# Designing an antibody against a Phytophthora RxLR effector

The target is an RxLR effector protein, or possibly one domain of it, from the plant pathogen Phytophthora parasitica.

Target sequence: MSDLAKTLELGQTKQFHIDGKSSDDVFKILELNKAGDQLFTNQQLPRLLDYVSTAKKKNSNLDEIATLRSFYKDKTLAKMISAAGEGDTKSALVTKVEKALKKDNPSN

The binder is an antibody Fv, numbered sequentially along each chain.

Starting design: VH: EVQLVESGGGLIQPGGSLRLSCAASGLTLSKSAMSWVRQAPGKGLEWVSVILPSGSTQYADSVKGRFTISRDNSKNTLYLQMNSLRAEDTAVYYCARTDSNFGSWGQGTLVTVSS VL: DIQMTQSPSSLSASVGDRVTITCQASQDLMDDLNWYQQKPGKAPKLLIYDASKLQTGVPSRFSGSGSGTDFTFTISSLQPEDIATYYCQQNAHLGDTFGQGTRLEIK

Predicted complex (target, then binder):
Amino acid sequence: MSDLAKTLELGQTKQFHIDGKSSDDVFKILELNKAGDQLFTNQQLPRLLDYVSTAKKKNSNLDEIATLRSFYKDKTLAKMISAAGEGDTKSALVTKVEKALKKDNPSN
Amino acid sequence: EVQLVESGGGLIQPGGSLRLSCAASGLTLSKSAMSWVRQAPGKGLEWVSVILPSGSTQYADSVKGRFTISRDNSKNTLYLQMNSLRAEDTAVYYCARTDSNFGSWGQGTLVTVSS
Amino acid sequence: DIQMTQSPSSLSASVGDRVTITCQASQDLMDDLNWYQQKPGKAPKLLIYDASKLQTGVPSRFSGSGSGTDFTFTISSLQPEDIATYYCQQNAHLGDTFGQGTRLEIK
């Protein structure tokens, strides 16, 4: 991890806010829509989460699960969660997505 | 037994409008992702639009702004509103359930756009 | 957004031949790839789902393999009733994109 790389990433994220990029736009820019089974271990995913968190501050109903679902089907997200591994110590995002998928797909 | 029955196809002039229907039985549309897929005569299958259980929709670029997918959960019926029709929209239109393995397709309804 | 490239676009083979059709995706699908058979005037019929799983009632001469971006569909011994057009279709992303199809004929 380079201090220069972190500085460039923070500057880029600031520019996204200035440009008014949607969370869907940022998802594509970070190429998370191409991550395949590595989505939940992708090093760029925390940047999206920080962006969505900042965008939620006022008058936003935006959430990261809705962003994932605008790109991937639920069955595919479930496979990606399985590919990320087992255990309750997984990220809070994986846990939230797992709960949402079970709620919306109770027969599975 | 899932059954999907399309209707509403016919002959229409360019610039006209048409609404297709897909009556579903054996599944609950409000809990299913549903698509329209079309096939021009002698051509391949082309995805047109999807509606998710959430109500979110997506469209192929070729129909965006002209076509609207919707559903009536009380009638368990899927719709495709087609406006500003063009000759290249001539096709058999199928409805299909897309949230599983695409094993359920209707028989198709023919839309012909010709002057 | 997902491009599906199917090869060949047409194919002529003899009864008993092994037939192979390939499908390439522009993005990683994992195993979420389907194969369909379509006969003239009929709706498509699902043969293979999740890249390699045989749909109920489909003869075992049909098979599929692959994951990621490269997928293969095989008929182990071609039968006269297998004359049809075959399509791959991505099932991972919204937009449910199809390959352009492979028309299969018997010599």

The starting site centers on a largely helical target stretch from Ser70 to Lys79, where Lys73, Lys75 and Lys79 supply positive charge, with loop residues Lys34 and Asp37 alongside. All structures and binding outcomes here are computed, and none has been measured. Each trial mutates the baseline, the best design so far, and is compared with it.

## Trial 1

Heavy-chain Gln58Glu joins light-chain Met30Phe/Ala92Ile. Gln58 hydrogen-bonds to the backbone of target Ser70, Met30 packs against target Asp37 and Lys79, and Ala92 uses its backbone to bond with target Lys73 and Thr76.

The set is disfavored by the calculation. No reliable pose emerges, so the cause is unclear.

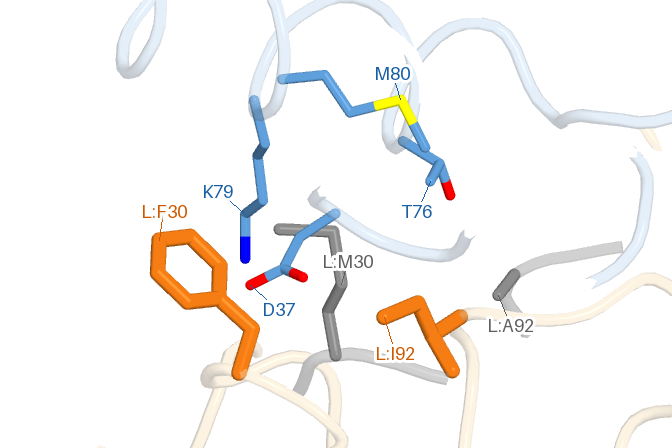
Light-chain Met30Phe/Ala92Ile near target Asp37, Thr76 and Lys79, with old side chains gray, new ones orange and target residues blue. Dashes in these pictures mark polar contacts in a single prediction; a bond that most other predictions lack is treated as absent in the text.

## Trial 2

The mutations are light-chain Met30Ile/Leu94Asn/Asp96Val. Met30 lies against target Asp37 and Lys79, Leu94 rests on target Ser70, and Asp96 forms a salt bridge with target Lys73.

This design ranks lower, and its placement is uncertain. Valine cannot pair with lysine's charge, which may contribute.

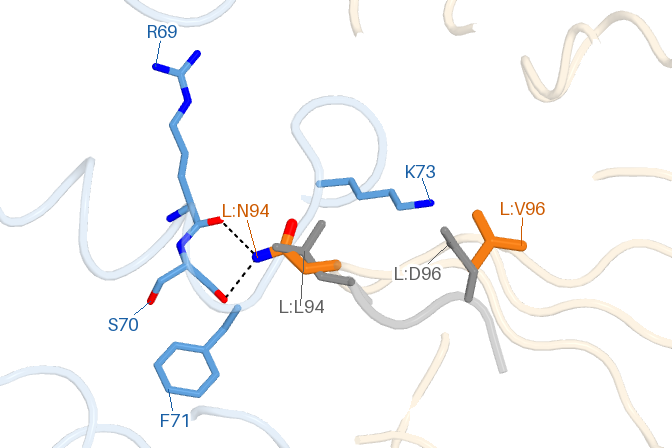
Light-chain Leu94Asn/Asp96Val beside target Ser70 and Lys73.

## Trial 3

Light-chain Asp31Arg/Leu94Gln/Asp96Lys replaces the leucine on target Ser70 and the aspartates paired with target Lys79 and Lys73, respectively.

The combination is predicted to impair binding and yields no dependable pose. Two positive side chains facing a lysine-rich surface would plausibly be repelled.

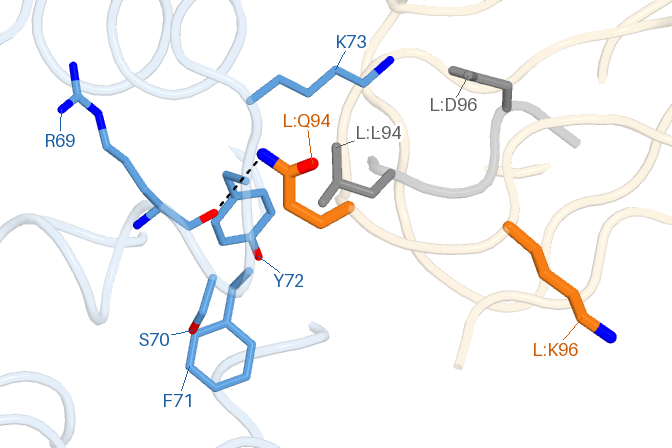
Light-chain Leu94Gln/Asp96Lys with target Arg69 through Lys73.

## Trial 4

Heavy-chain Thr98Ser/Ser100Asp accompanies light-chain Ala92Leu. The backbone of Thr98 bonds to target Lys73, Ser100 grazes target Lys75, and the backbone of Ala92 holds target Lys73 and Thr76.

The result is computed to be unfavorable. Without a trustworthy complex, the loss cannot be traced to a contact.

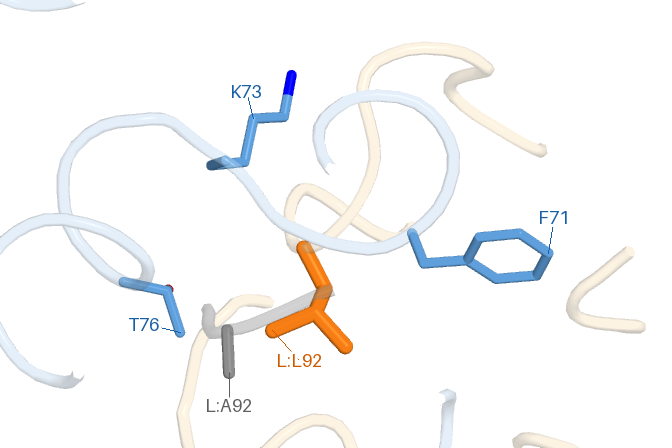
Light-chain Ala92Leu near target Phe71, Lys73 and Thr76.

## Trial 5

Light-chain Asp31Glu/Asp32Glu/Asp96Gly alters three acids. Asp31 and Asp32 pair with target Lys79, Asp32 also bonds to target Thr76, and Asp96 pairs with target Lys73.

The calculation disfavors the trio and finds no convincing pose. Both glutamates preserve charge, making the missing acid at 96 a suspect, though their extra length could also matter.

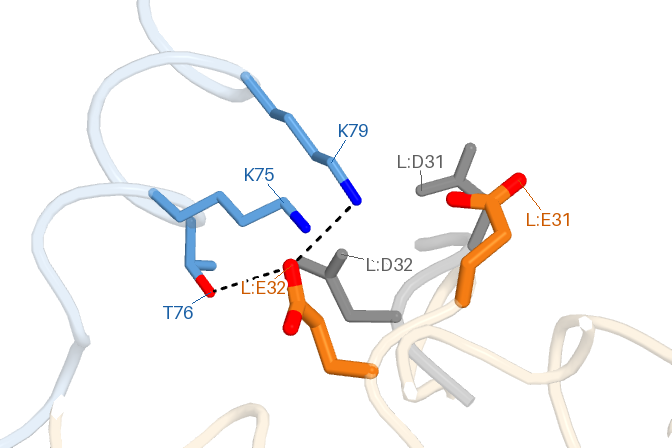
Light-chain Asp31Glu/Asp32Glu beside target Lys75, Thr76 and Lys79.

## Trial 6

Light-chain Asp31Glu/Asp32Tyr/Asn91Asp changes the same two partners of target Lys79, plus an asparagine that hydrogen-bonds to target Lys73.

The design ranks far higher and becomes the baseline. Glu31 keeps the Lys79 salt bridge, Tyr32 packs against target Lys75 and Lys79, and Asp91 pairs with both Lys73 and Lys75. Light-chain Asp50 loses its bridge to Lys79. Lysine has a greasy stem and a charged tip, so an aromatic ring among acids probably suits both parts.

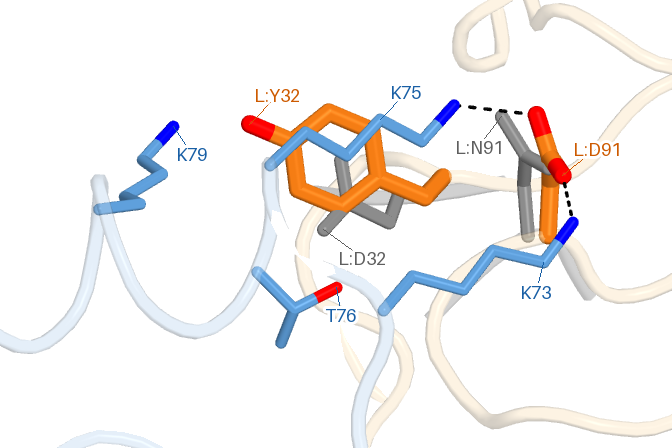
Light-chain Asp32Tyr/Asn91Asp among target Lys73, Lys75, Thr76 and Lys79.

## Trial 7

Heavy-chain Ala33His/Ser100Asp changes two residues with no consistent target contact in this baseline.

The pair is predicted to improve binding and is carried forward. His33 packs on target Asp74 and hydrogen-bonds to target Asn105 and the Asp104 backbone. Heavy-chain Leu52, Pro53 and Ser54 also gain contacts around target Lys103 and Asp104. Asp100 makes no steady contact, so the longer, polar histidine is the likelier contributor, although it is not tested alone.

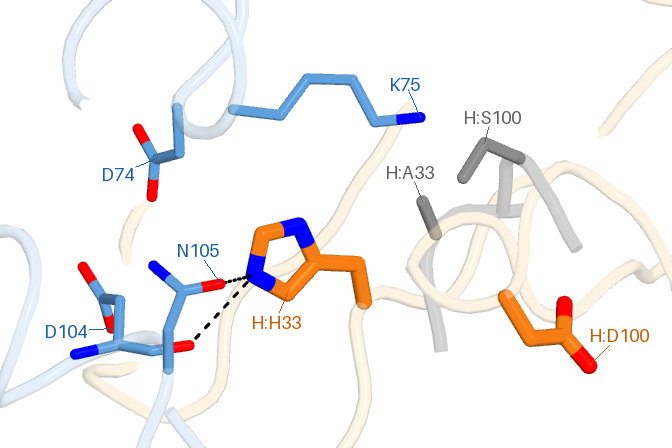
Heavy-chain Ala33His/Ser100Asp with target Asp74, Lys75, Asp104 and Asn105.

## Trial 8

Heavy-chain Leu52Asp/Thr98Asn comes with light-chain Ala92Leu. Leu52 packs against target Arg69 and Asp104, Thr98 now lacks a steady partner, and Ala92 retains its backbone bonds to target Lys73 and Thr76.

This set is strongly disfavored by the calculation, with no reliable pose. An acid at 52 may sacrifice packing and repel Asp104, while Ala92Leu also appeared in the poorly placed design of trial 4.

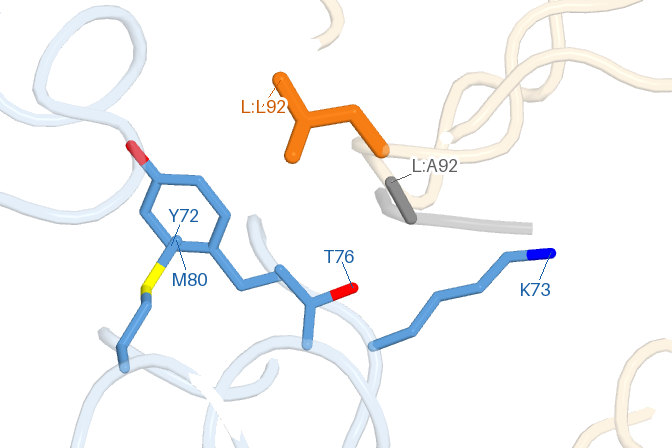
Light-chain Ala92Leu near target Tyr72, Lys73, Thr76 and Met80.

## Trial 9

Heavy-chain Thr98Asn/Asn101Tyr joins light-chain Leu94Gln. Thr98 has no regular contact, Asn101 hydrogen-bonds to target Lys75, and Leu94 packs on target Ser70 and Phe71, bonding backbone to backbone with the latter.

The change is computed to be favorable, giving a new baseline. Gln94 preserves the leucine's contacts, Asn98 only brushes target Lys73, and Tyr101 has no steady partner. Heavy-chain Gln58 and Asp100 gain hydrogen bonds to target Arg69 and Lys75, respectively, while heavy-chain His33 leaves target Asp74. The new side chains explain little directly, so the benefit may come from loop adjustments.

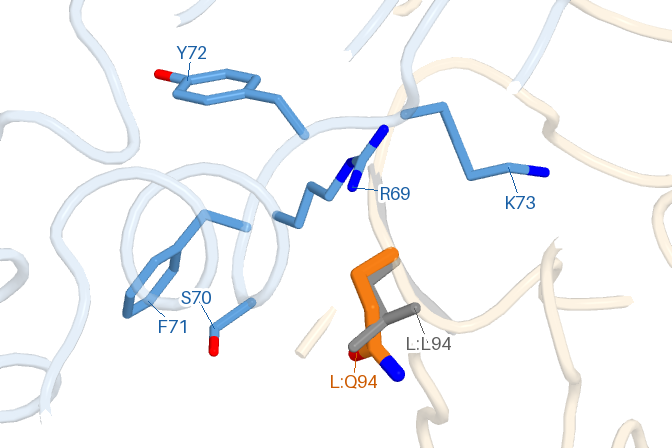
Light-chain Leu94Gln alongside target Arg69 through Lys73.

## Trial 10

Heavy-chain Ser54Thr is combined with light-chain Asp50Trp/His93Tyr. Ser54 packs on target Lys103 and bonds to target Asp104 through backbone and side chain. Asp50 pairs with target Lys75, and His93 rests on target Tyr72.

The variant ranks lower. Tyr93 keeps its packing, but Trp50 scarcely reaches Lys75 and Thr54 disengages. Heavy-chain His33 and Leu52 also let go of the target's Asp104 region. These losses apparently outweigh gains elsewhere, including a salt bridge from heavy-chain Asp100 to Lys75.

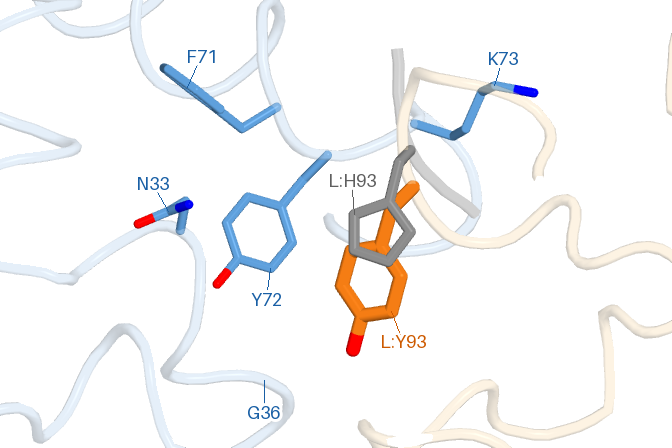
Light-chain His93Tyr near target Asn33, Gly36 and Tyr72.

## Trial 11

Heavy-chain Ser54Lys/Asp100Lys accompanies light-chain Gln27Tyr. Ser54 holds target Lys103 and Asp104, the Asp100 backbone bonds to target Lys75, and Gln27 skims target Asn33 and Lys34.

Predicted binding is impaired. Lys54 forms a salt bridge with Asp104, and Tyr27 engages target Asp24, Phe27, Lys28 and Asn33. However, Lys100 hardly touches Lys75, and heavy-chain His33 and Leu52 again lose the Asp104 region. The new contacts seem unable to replace that network.

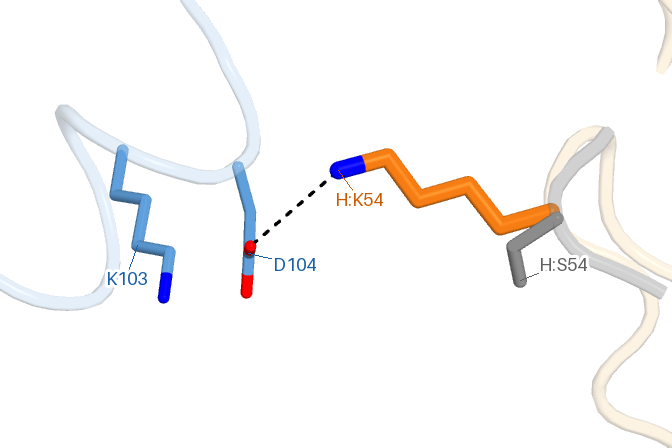
Heavy-chain Ser54Lys with target Lys103 and Asp104, the old binder overlaid on the new pose.

## Trial 12

Heavy-chain Ser54Thr/Gln58Gly changes the serine on target Lys103 and Asp104 and the glutamine that packs on target Arg69 and bonds to its backbone.

The calculation disfavors this pair. Neither replacement keeps a steady contact, and heavy-chain His33 and Leu52 release the Asp104 region. The recurrence with Thr54 suggests that even an added methyl group fits poorly here.

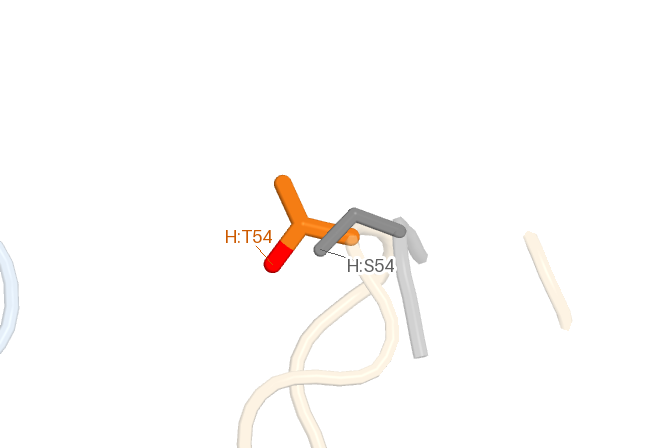
Heavy-chain Ser54Thr, with the old binder overlaid on the new pose and no target residue near enough to draw.

## Trial 13

Heavy-chain Gln58Ser and light-chain Asp91Gln replace, respectively, a partner of target Arg69 and the acid bridging target Lys73 and Lys75.

The rank is essentially unchanged, and the baseline stays. Ser58 loses contact, Gln91 only grazes the lysines, and heavy-chain Asp100 loses its bond to Lys75. The contacts do not explain this tolerance, though neighboring acids may compensate.

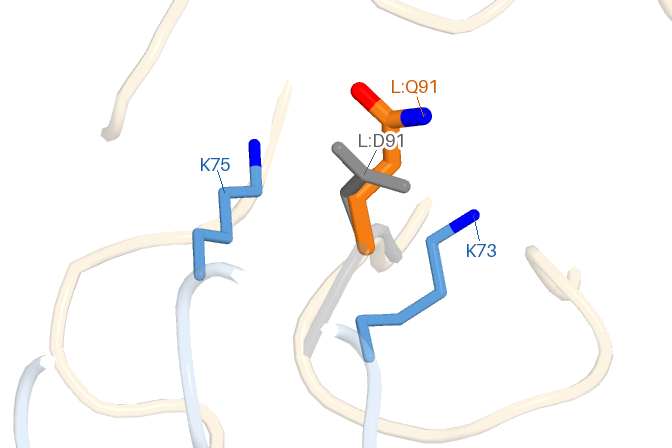
Light-chain Asp91Gln beside target Lys73 and Lys75.

## Trial 14

Heavy-chain Ser54Ala/Asn98Asp joins light-chain Asp96Ser. Ser54 bonds to target Asp104, Asn98 brushes target Lys73, and Asp96 forms a salt bridge with that lysine.

The outcome is computed to be unfavorable. Ala54 keeps its backbone bond and its packing on target Lys103 but lacks the hydroxyl that bonded to Asp104. Ser96 offers Lys73 only a hydrogen bond, and Asp98 stays too peripheral to restore the bridge. Either loss could account for the decline.

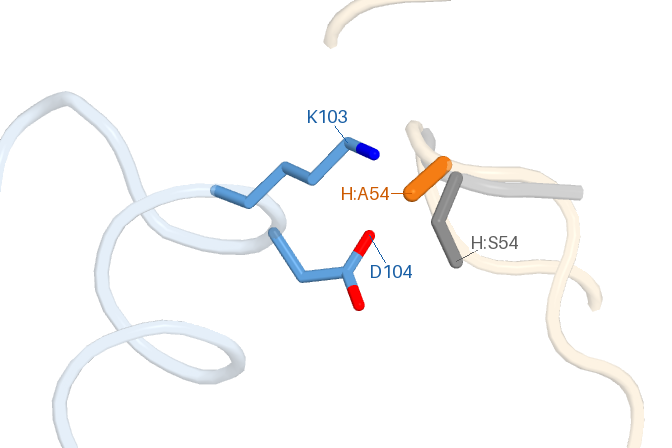
Heavy-chain Ser54Ala against target Lys103 and Asp104.

## Trial 15

Heavy-chain Ser54Asp comes with light-chain Asp50Asn/Asp91Gly. Ser54 contacts target Lys103 and Asp104, Asp50 pairs with target Lys75, and Asp91 pairs with target Lys73 and Lys75.

The design ranks far lower. Asn50 and Gly91 make only glancing contacts, while Asp54 disengages and heavy-chain His33 and Leu52 lose the Asp104 region. Removing two acids from Lys75 while placing one near Asp104 probably harms both patches.

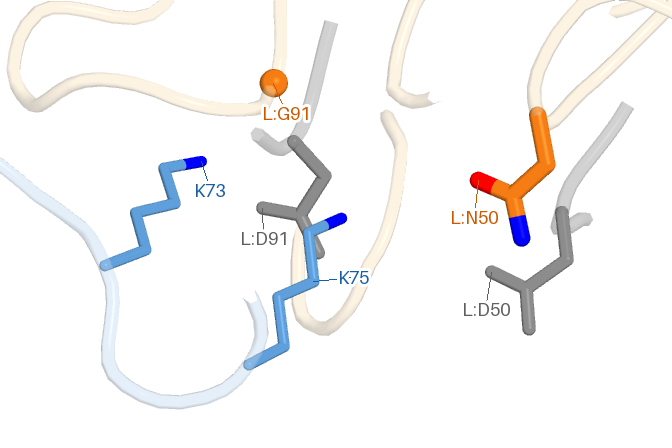
Light-chain Asp50Asn/Asp91Gly near target Lys73 and Lys75.

## Trial 16

Light-chain Ala92Trp/His93Tyr enlarges the alanine whose backbone bonds to target Lys73 and Thr76, and the histidine lying on target Tyr72.

Predicted binding stays about level, so the baseline is retained. Trp92 packs against target Asp37, Tyr72, Thr76 and Met80, and Tyr93 adds a bond to the target Asn33 backbone. The Lys73 backbone bond disappears, however, and light-chain Met30 and Glu31 lose contacts with target Lys79. Gains and losses appear to cancel.

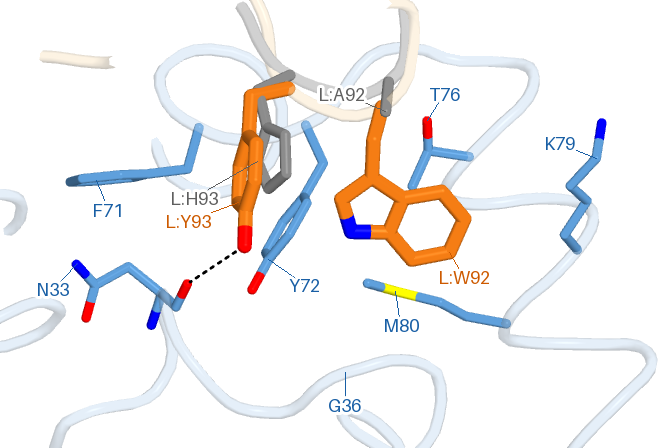
Light-chain Ala92Trp/His93Tyr among target Asn33, Tyr72, Thr76 and Met80.

## Trial 17

Heavy-chain Lys31Asp is paired with light-chain Tyr32Glu. Lys31 just reaches target Pro106, while Tyr32 packs on target Lys75 and Lys79.

The pair is predicted to impair binding. Heavy-chain Asp31 remains marginal. Glu32 forms salt bridges with both lysines, but its Lys79 packing is gone, as is the bridge from light-chain Glu31. With acids already nearby, the ring is probably worth more than another charge.

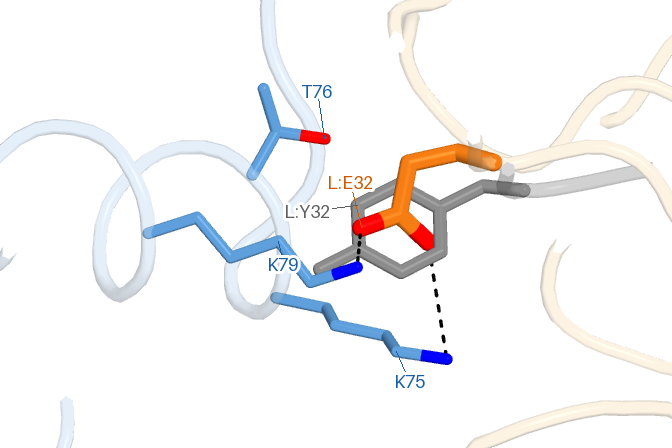
Light-chain Tyr32Glu with target Lys75, Thr76 and Lys79.

## The best design

The design from trial 9 is the best overall, ranking far above the start with a confidently predicted interface. It carries heavy-chain Ala33His/Thr98Asn/Ser100Asp/Asn101Tyr and light-chain Asp31Glu/Asp32Tyr/Asn91Asp/Leu94Gln.

Final design: VH: EVQLVESGGGLIQPGGSLRLSCAASGLTLSKSHMSWVRQAPGKGLEWVSVILPSGSTQYADSVKGRFTISRDNSKNTLYLQMNSLRAEDTAVYYCARNDDYFGSWGQGTLVTVSS VL: DIQMTQSPSSLSASVGDRVTITCQASQDLMEYLNWYQQKPGKAPKLLIYDASKLQTGVPSRFSGSGSGTDFTFTISSLQPEDIATYYCQQDAHQGDTFGQGTRLEIK

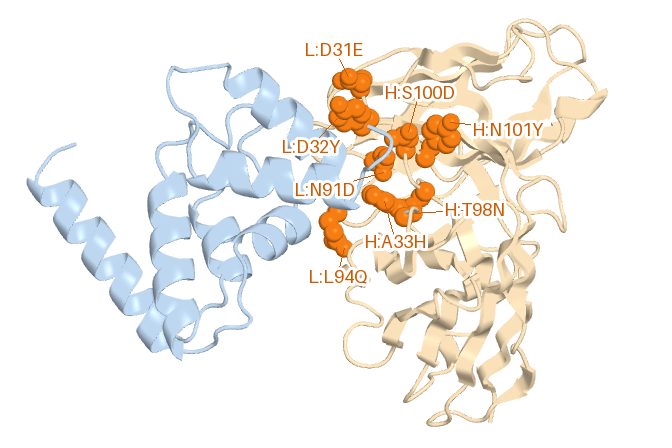
The whole final complex, target pale blue and binder pale orange, with side chains that differ from the start as orange spheres.

## What the predictions favor

At target Lys73, Lys75 and Lys79, the predictions favor light-chain acids at 31, 50, 91 and 96, with tyrosine at 32 against the lysine stems. Every set that replaces Asp96 ranks lower, whereas Asp91 can give way to glutamine. Light-chain 92 and 94 supply backbone hydrogen bonds, with alanine and glutamine retained there.

At target Lys103 to Asn105, the calculations favor heavy-chain histidine at 33 for hydrogen bonding, leucine at 52 for packing, and a small hydroxyl-bearing serine at 54. Every set that replaces Ser54 also ranks lower.

The predictions argue against positive charges facing the lysines, acids beside target Asp104, stripping several acids at once, and branched aliphatic residues at light-chain 92, although tryptophan is tolerated there. Because every trial combines mutations, these single-position preferences remain inferences.